# Reading a two-sided site: a helical minibinder on a clostridial cell wall binding repeat protein

The target is a cell wall binding repeat-containing protein from Clostridia, possibly one domain of it. Repeats of this family commonly attach proteins to bacterial surfaces.

The site poses two chemical problems at once. One side is a helix that mixes greasy side chains with basic and polar ones. The other is a strand-rich surface with exposed aromatic rings, an arginine and polar loops. A binder has to bury hydrophobic surface on both sides without stranding charge.

The structures are computed, and so is every rise, fall or absence of change in affinity described here; none of it is measured. Whether any of these designs really binds is unknown.

Target sequence: MRKHTKALATIMAAATLAMASAVTSLANTGWLNVQNKWYYYDEAGNSVRNQWVENDKDLFWLKDNGEMAIQSWVKYDNSWYWVNAQGAMVTDSWIPITNNWYYVGQDGKMLADTWFEYNHRTYYLTESGAAAKGWVELDGKWYYFDRNNGDMKRGTTIDGYTVNEDGVYVK

Starting design, an 80-residue minibinder: MDLEGMSPKEAVKLVKEELIKEGFEAYKSGDEDAYEEFLEEAKELANLGVDFNEVLHKLQGDDDDEAMDFYFDVLRRLNQ

This is the structural model for those sequences.
């Protein structure tokens, strides 16, 4: 198992160093790493700020101070986006934050205030974007969402309360 | 594993697929020691920029609850 990690780590470390070694070009253009923080300079030599930059099919957010955002939510154009530890905008993925699950779609936008189907399971993403857990009343009907992963329960009994095949509590 | 002659992208894909397969087998068997070793290796690769999301999506298929539970557990453990 660790053999795979060592081999791959060597390959990826070499690729990472090659990218980083292109830092501080003559025109001060492209990516620059300063004290383990990434910045991006346009062709005019200006630090890009408050903007997405595309690099090799991934999108990266440059904050107001020019620093690339990592492992955080980014609010842009009234939508929320998640960037991973490498700074890349995440798409079509569940995002675990503390005890909550969030989902970002194909365009990177966080889903909120909506029913959501994923791999034949049903979820409700609340107004905050967090997947509902436990008993929740929606439009006059009660539903139960798994307290661990948030999937809606159907055709079963939870703590003496029965939900039908549509997930709706029935007396 | 023989990575000779592969592009970096091909090698990364193969290693991800093998590692996730090993992790899922450990998860299904209930072997906690093997599963924790898998998670440690996956975290090391994630710190190097490896993204397991695509491979984890493919593993789920239709109606595989155990694969879904594994998927959520791995995502939780890797993203803290």
């Amino acid at each position: 198992m660790r053999k795979h990690t060592k081999a791959l780590a060597t390959i990826m470390a070499a690729a990472t160093l090659a990218m980083a070694s292109a830092v501080t070009s003559l025109a001060n253009t492209g990516w620059l790493n300063v004290q383990n923080k990434w910045y991006y300079y346009d062709e005019a030599g200006n630090s890009v700020r408050n903007q997405w930059v595309e690099n090799d099919k991934d999108l990266f957010w440059l904050k107001d101070n020019g620093e690339m955002a990592i492992q955080s939510w980014v609010k842009y154009d009234n939508s929320w986006y998640w960037v991973n530890a490498q700074g890349a905008m995440v798409t079509d993925s569940w995002i675990p934050i503390t005890n909550n699950w969030y989902y970002v779609g194909q365009d990177g936008k966080m889903l909120a205030d909506t029913w959501f189907e994923y791999n034949h399971r049903t979820y409700y993403l609340t107004e905050s974007g967090a997947a509902a857990k436990g008993w929740v009343e929606l439009d006059g009907k009660w539903y139960y969402f798994d307290r661990n992963n948030g999937d809606m329960k159907r055709g079963t009994t939870i703590d003496g309360y029965t939900v039908n095949e549509d997930g709706v509590y029935v007396k | 594993m023989d990575l000779e002659g592969m592009s970096p992208k091909e090698a990364v894909k193969l290693v991800k697929e093998e590692l996730i397969k090993e992790g899922f087998e450990a998860y299904k068997s209930g072997d906690e020691d093997a599963y924790e070793e898998f998670l440690e290796e996956a975290k090391e690769l994630a710190n190097l920029g490896v993204d397991f999301n695509e491979v984890l999506h493919k593993l789920q298929g239709d109606d595989d609850d155990e694969a879904m539970d594994f998927y959520f557990d791995v995502l939780r453990r890797l993203n803290q």

In the starting model, binder helices 1 and 2 cover the target's N-terminal helix, around Leu8 and Met12. Binder helices 3 and 4 face the strands, where the target shows Trp94, Trp101, Tyr118 and Arg121. This design is the initial reference.

## The loop leading into helix 4

The variant F38H, D63Y changes one residue in binder helix 2 and one in the loop before helix 4. Predicted affinity is unchanged, so the starting design stays the reference. Residue 38 has no steady target contact as either Phe or His. At 63, Asp only grazes the target's His120, while Tyr lies against it. Binder Arg76 gains a hydrogen bond to the backbone of target Asn148, but binder Ala46 and Asn53 each lose one, to Gln86 and Asp92. These shifts may simply offset one another.

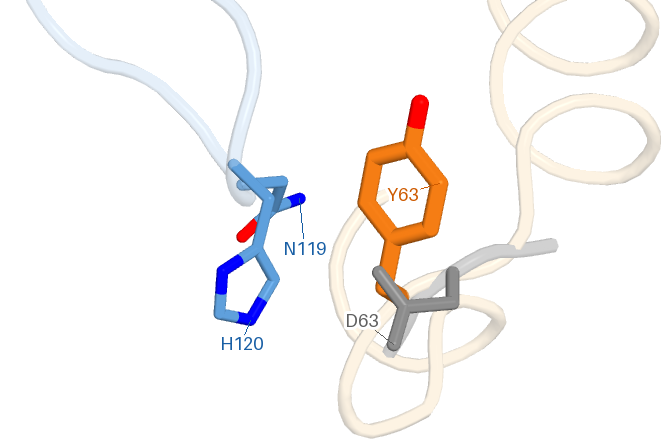
Close-up of D63Y, with the old side chain in gray, the new one in orange and the target's Asn119 and His120 in blue. The close-ups each come from a single predicted structure, whose polar contacts are dashed; a bond that most other predictions lack is treated as absent in the text.

## Helix 4 against Tyr118, Arg121 and Trp94

M68I swaps one hydrophobic side chain for another in binder helix 4. Predicted affinity increases, and this variant becomes the reference. Met68 touches the target's Tyr118, Asn119 and Arg121; Ile68 keeps only the last two. Nearby, the backbone of binder Asp65 gains a hydrogen bond to Arg121, and binder Tyr71 gains one to the backbone of Trp94. The benefit may therefore come through these neighbors, since Ile68 itself touches less.

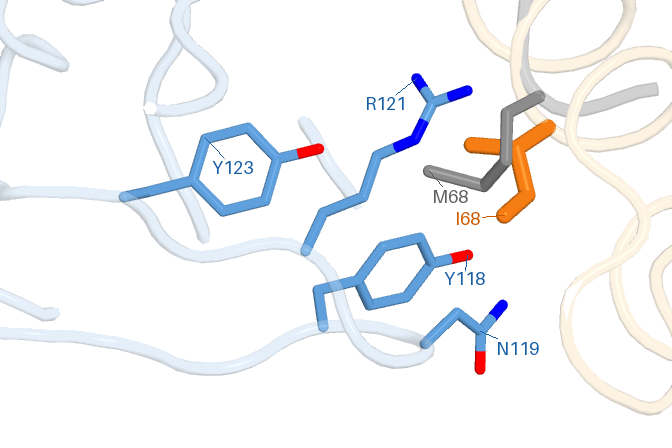
Close-up of M68I beside the target's Tyr118, Asn119, Arg121 and Tyr123.

Y71H replaces a large aromatic side chain on the same helix with a smaller, more polar one. Predicted affinity decreases, and the edit is not kept. Tyr71 rests against the target's Trp94 and Tyr118 and hydrogen-bonds to the backbone of Trp94. His71 merely brushes Tyr118, and binder Asn53, His57 and Gln60 also lose hydrogen bonds to the target. The smaller ring probably cannot replace the aromatic surface that Tyr offers.

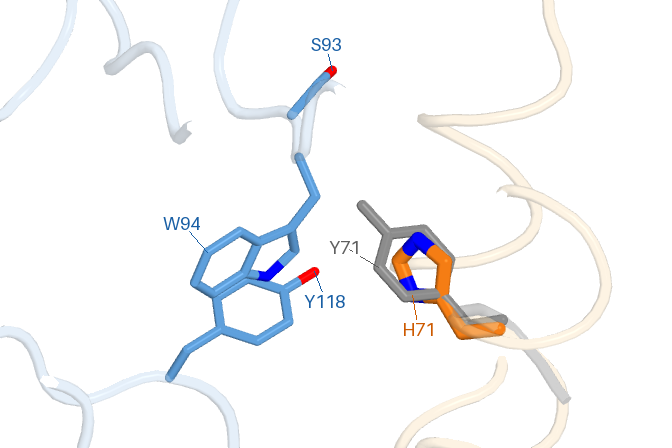
Close-up of Y71H with the target's Ser93, Trp94 and Tyr118.

D65G removes an acidic side chain near the start of helix 4. Predicted affinity decreases, leaving the M68I design as the reference. Asp65 forms a salt bridge with the target's Arg121, along with its backbone hydrogen bond; Gly65 keeps only a marginal contact. Binder Leu75 gains contact with Pro96, which does not make up the difference. The likely cost is the lost negative charge beside an arginine.

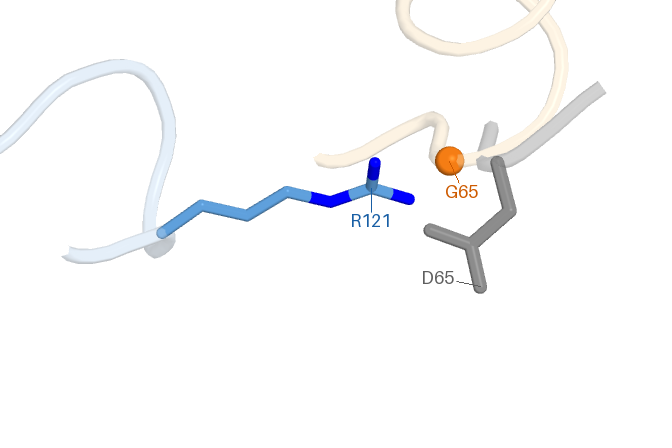
Close-up of D65G and the target's Arg121.

## Helix 3 beside Tyr118 and Asn119

Q60V exchanges a polar side chain in binder helix 3 for a compact hydrophobic one. Predicted affinity increases, and the reference now carries M68I and Q60V. Gln60 hydrogen-bonds to the target's Tyr118 and Asn119 and lies against Tyr118. Val60 gives up those bonds and settles against Asn119. Far away, binder Lys9 gains a salt bridge with Asp58 and a hydrogen bond to the backbone of Asp56, while binder Asp51 gains a hydrogen bond to Asn84. Binder Asn53 loses its bonds to Ser93 and the Asp92 backbone. A small hydrophobic group may suit this spot better than an amide, though the distant gains could share the credit.

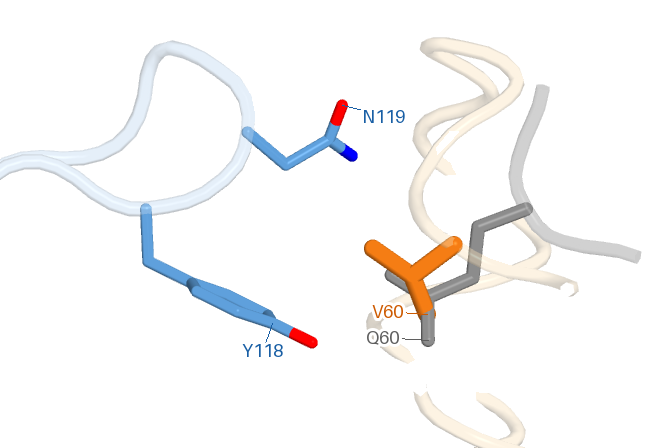
Close-up of Q60V with the target's Tyr118 and Asn119.

## Helix 1 over Lys3 and His4

E22T shortens a side chain in binder helix 1 and removes its charge. Predicted affinity holds steady, and the reference is retained. Glu22 pairs with the target's Lys3, whereas Thr22 has no steady contact. This salt bridge seems to add little by itself, perhaps because it sits at the edge of the interface.

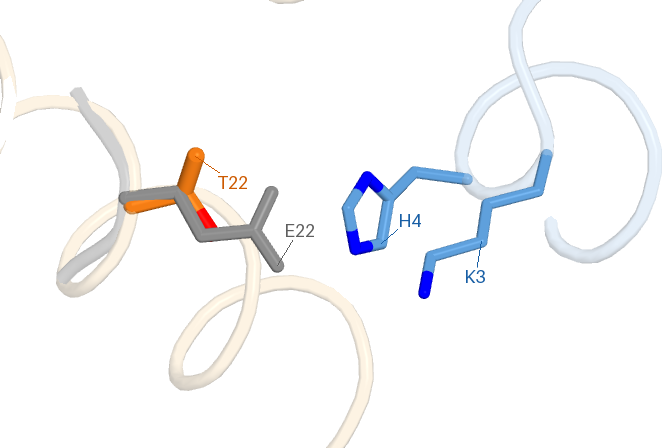
Close-up of E22T near the target's Lys3 and His4.

E18D, one helical turn earlier, keeps the acid but shortens it. Predicted affinity does not move, so the reference stands. Glu18 rests against the target's His4; Asp18 does too, and adds a hydrogen bond to it. Backbone hydrogen bonds also appear from binder Leu19 to His4 and from binder Gly49 to Gln86. The extra bonds bring no predicted gain, and the contacts do not say why.

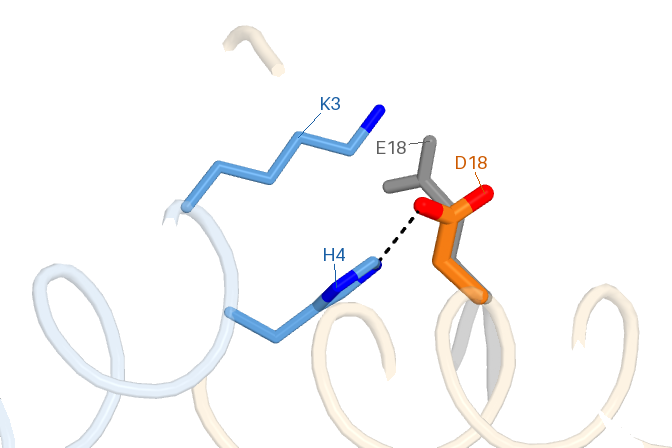
Close-up of E18D with the target's Lys3 and His4.

E22L returns to position 22, this time with a hydrophobic side chain. Predicted affinity decreases, and the edit is dropped. Like Thr, Leu loses the salt bridge with the target's Lys3, so that loss alone does not explain the drop. Leu22 only skims His4, binder Glu41 leaves His4, and binder Lys9 loses its contacts with Asp56 and Asp58. A greasy side chain probably fits poorly in this polar, basic corner.

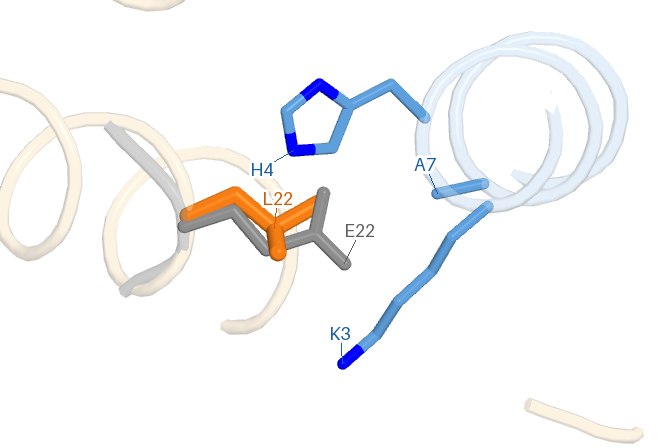
Close-up of E22L, with the old binder laid onto the new pose and the target's Lys3, His4 and Ala7 shown.

## Helices 3 and 4 around Tyr118

H57Q replaces an aromatic ring in binder helix 3 with an amide. Predicted affinity decreases, so His57 stays in the reference. His57 lies against the target's Asp92 and Tyr118 and hydrogen-bonds to Tyr118 and to the backbone of Asp92. Gln57 keeps only the backbone bond. Binder Asn53 and Asn79 gain hydrogen bonds, but Lys9 and Asp51 lose theirs. Losing the ring beside Tyr118 is a plausible cause.

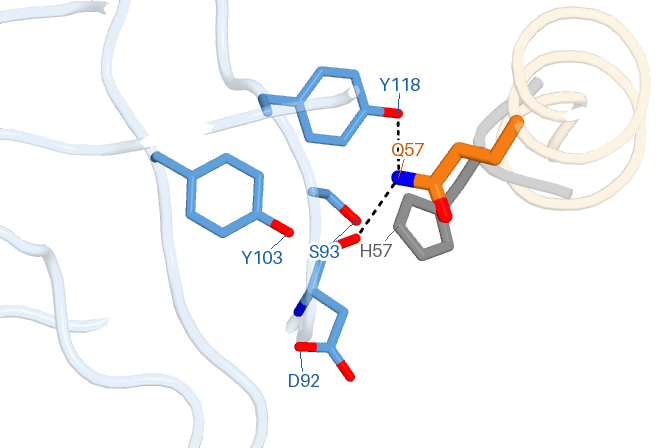
Close-up of H57Q with the target's Asp92, Ser93, Tyr103 and Tyr118.

I68F puts a bulky aromatic ring where the reference has Ile. Predicted affinity decreases sharply, and Ile68 remains. In the reference, Ile68 rests against the target's Tyr118 and Arg121. With Phe68, the model finds no binding arrangement it can trust, so there are no new contacts to interpret. Excess size is a reasonable suspicion.

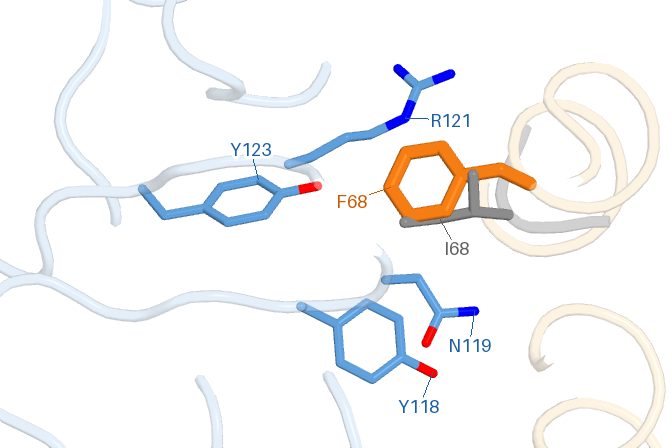
Close-up of I68F near the target's Tyr118, Asn119, Arg121 and Tyr123.

## Lys9, and the turn after helix 2

K9P, V50L alters binder helix 1 and the loop after helix 2 together. Predicted affinity decreases sharply, and neither edit is carried forward. Lys9 forms salt bridges with the target's Asp56 and Asp58, plus a hydrogen bond to the Asp56 backbone; Val50 lies against Met12. No dependable pose emerges for the variant. Proline cannot supply the lysine's charge, but the edits come as a pair, so the loss cannot be assigned to either.

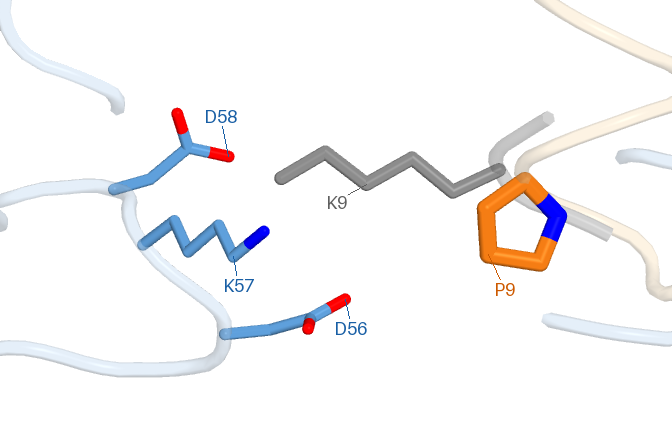
Close-up of K9P, with the variant laid onto the earlier design's pose and the target's Asp56, Lys57 and Asp58 shown.

L48E, V55A changes binder helix 2 and helix 3. Predicted affinity increases, and the reference now holds M68I, Q60V, L48E and V55A. Leu48 has only slight contact with the target's Ala9, Met12 and Gln86, and Glu48 has similarly slight contact with the last two. Residue 55 has no steady target contact before or after. Elsewhere, binder Ala11 meets Ile11, Glu22 hydrogen-bonds to His4, and the Gly49 backbone bonds to Gln86. The edited positions' own contacts do not explain the gain, and it cannot be divided between them.

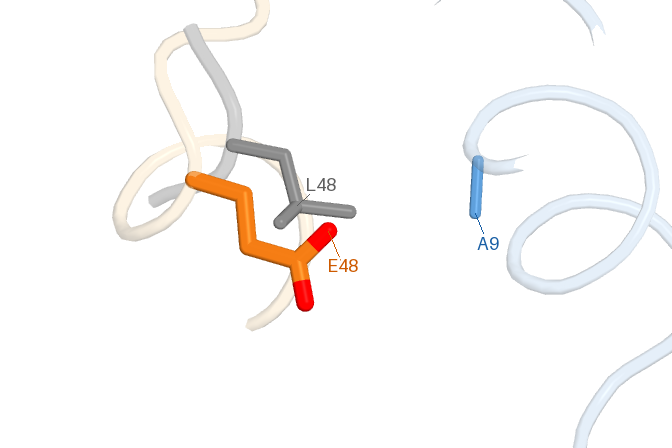
Close-up of L48E with the target's Ala9.

## Helix 4 at Arg121 again

I68H tests a polar ring at position 68. Predicted affinity decreases sharply, and Ile68 is kept. His68 hydrogen-bonds to the target's Arg121 and Tyr123 and touches Arg121 and Asn149, but the contact with Tyr118 is gone. Binder Lys9 also leaves Asp56 and Asp58 and ends up near the like-charged Lys57. New polar contacts apparently do not repay the lost hydrophobic one.

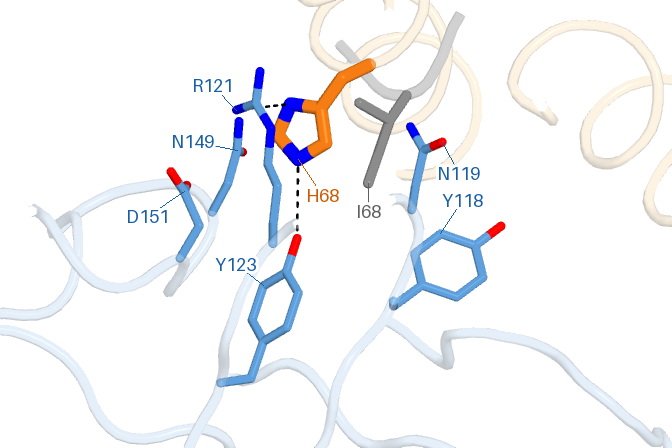
Close-up of I68H with the target's Tyr118, Asn119, Arg121, Tyr123, Asn149 and Asp151.

## Helix 1 at His4 again

E18D is repeated in the updated reference. Predicted affinity is again level, and Glu18 stays. Here Glu18 forms a salt bridge with the target's Lys3 and rests against His4; Asp18 trades the salt bridge for a hydrogen bond to His4. Binder Glu22, Glu41 and Gly49 each lose a contact. Either acid appears acceptable, probably because both keep a negative charge in a basic area.

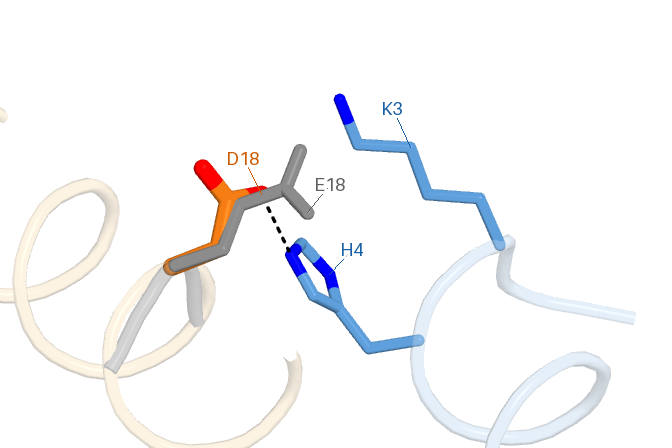
Close-up of E18D in the updated reference, with the target's Lys3 and His4.

L19Q makes a neighboring hydrophobic residue polar. Predicted affinity decreases sharply, and Leu19 is retained. Both Leu19 and Gln19 lie against the target's His4, so the local contact does not account for so large a drop. Binder Gly49, Asp51 and Asn53 lose contacts with Gln86, Asn84 and Val90. The loss of hydrophobic character may matter, but the evidence is indirect.

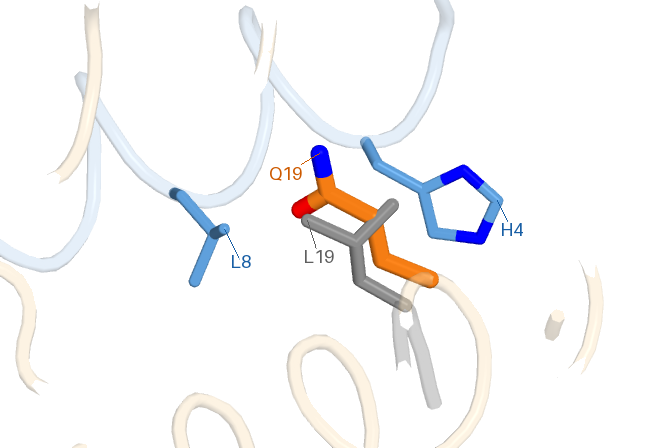
Close-up of L19Q with the target's His4 and Leu8.

## The helix 4 loop and the helix 2 acid

D63S trims the loop residue before helix 4. Predicted affinity stays flat, and Asp63 remains. Asp63 hydrogen-bonds to the target's His120 and rests against it; Ser63 has no steady contact. This contact seems dispensable, perhaps because it is peripheral.

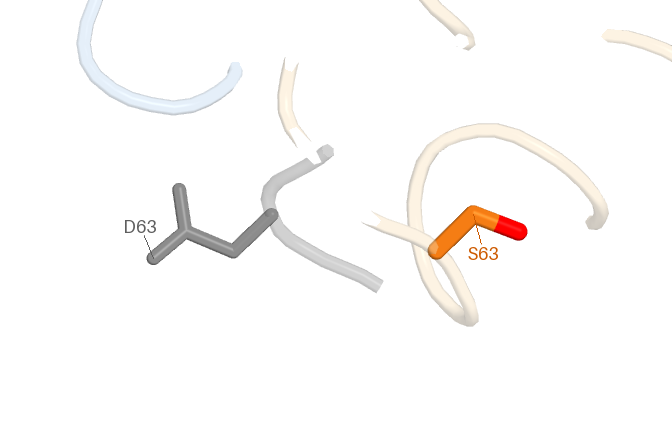
Close-up of D63S, with the old binder laid onto the new pose and no target residue close enough to be drawn.

E41M replaces an acid in binder helix 2 with a hydrophobic side chain. Predicted affinity decreases sharply, and Glu41 is kept. Glu41 touches the target's Arg2 and His4 and hydrogen-bonds to Thr5 and to the backbones of His4 and Thr5. Met41 instead meets Leu8, and the whole binder shifts, costing Ala11 and Val15 their contacts with the target helix. Met can offer neither the charge nor the hydrogen bonds, a likely source of the loss.

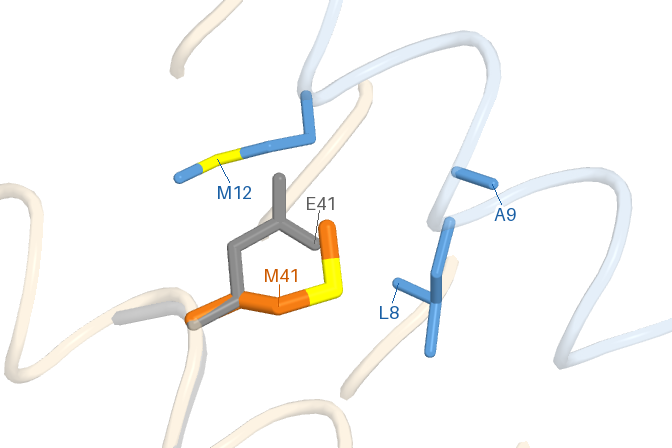
Close-up of E41M, with the old binder laid onto the new pose and the target's Leu8, Ala9 and Met12 shown.

## The aromatic floor under helices 3 and 4

V60F, F72Y enlarges a helix 3 side chain and adds a hydroxyl to a helix 4 ring. Predicted affinity decreases sharply, and the reference is unchanged. Val60 lies against the target's Tyr118 and Asn119; Phe72 sits among Trp94, Trp101, Tyr123 and Asn149. The variant yields no reliable pose. Added bulk or polarity could be to blame, but the pair cannot be separated.

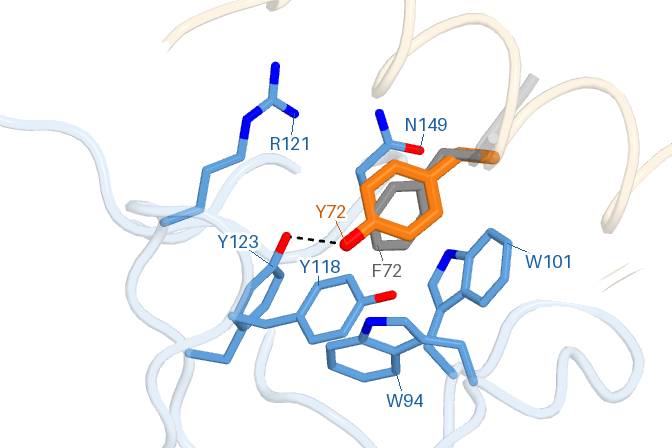
Close-up of F72Y with the target's Trp94, Trp101, Tyr118, Arg121, Tyr123 and Asn149.

## The resulting design

The best design is the L48E, V55A variant, which also carries M68I and Q60V. Its predicted affinity is much higher than the starting design's, and its modelled interface is confident.

Final design: MDLEGMSPKEAVKLVKEELIKEGFEAYKSGDEDAYEEFLEEAKELANEGVDFNEALHKLVGDDDDEAIDFYFDVLRRLNQ

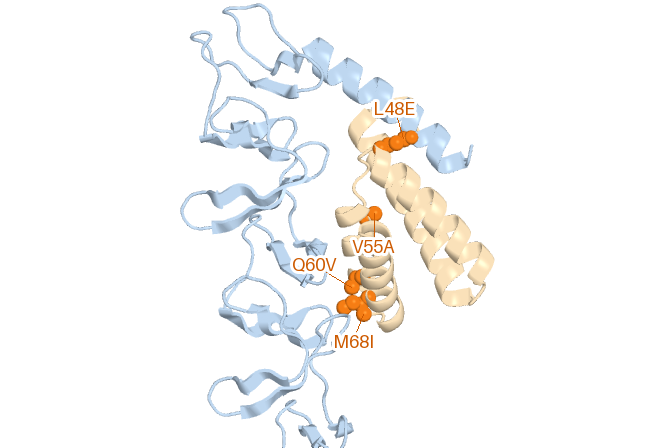
The whole final complex, with the target in pale blue, the binder in pale orange and the side chains that differ from the start as orange spheres.

## What this target wants from a binder

On the strand side, the predictions favor aromatic side chains at binder positions 71 and 57: Tyr over His at the first, His over Gln at the second. They meet the target's Tyr118, with Trp94 or Asp92 alongside. Position 68 favors Ile; Met is weaker, and Phe or His in place of Ile is much worse. Position 60 favors Val over Gln, while Phe there is tested only alongside F72Y. Phe72 has extensive aromatic contacts, but its own importance is unresolved. An acid near Arg121 also looks useful: Asp65 outperforms Gly, and Asp69 forms the salt bridge in the final model.

On the helix side, the predictions favor Glu41 for its polar contacts with Arg2, His4 and Thr5, and Leu19 for reasons the contacts only partly show. Position 18 accepts Glu or Asp. Position 22 tolerates Thr but not Leu. Lys9 faces Asp56 and Asp58, a sensible charge match, though its only direct test is paired with V50L.

Position 63 is permissive: Ser is neutral, and so is Tyr when paired with F38H. The gain from L48E and V55A remains shared.

The predictions advise against bulk or polarity at 68, hydrophobic replacements for Glu22 and Glu41, and loss of the aromatic rings facing Tyr118. They also caution against counting hydrogen bonds as progress: Q60V gives some up and improves, while I68H gains some and falls far behind.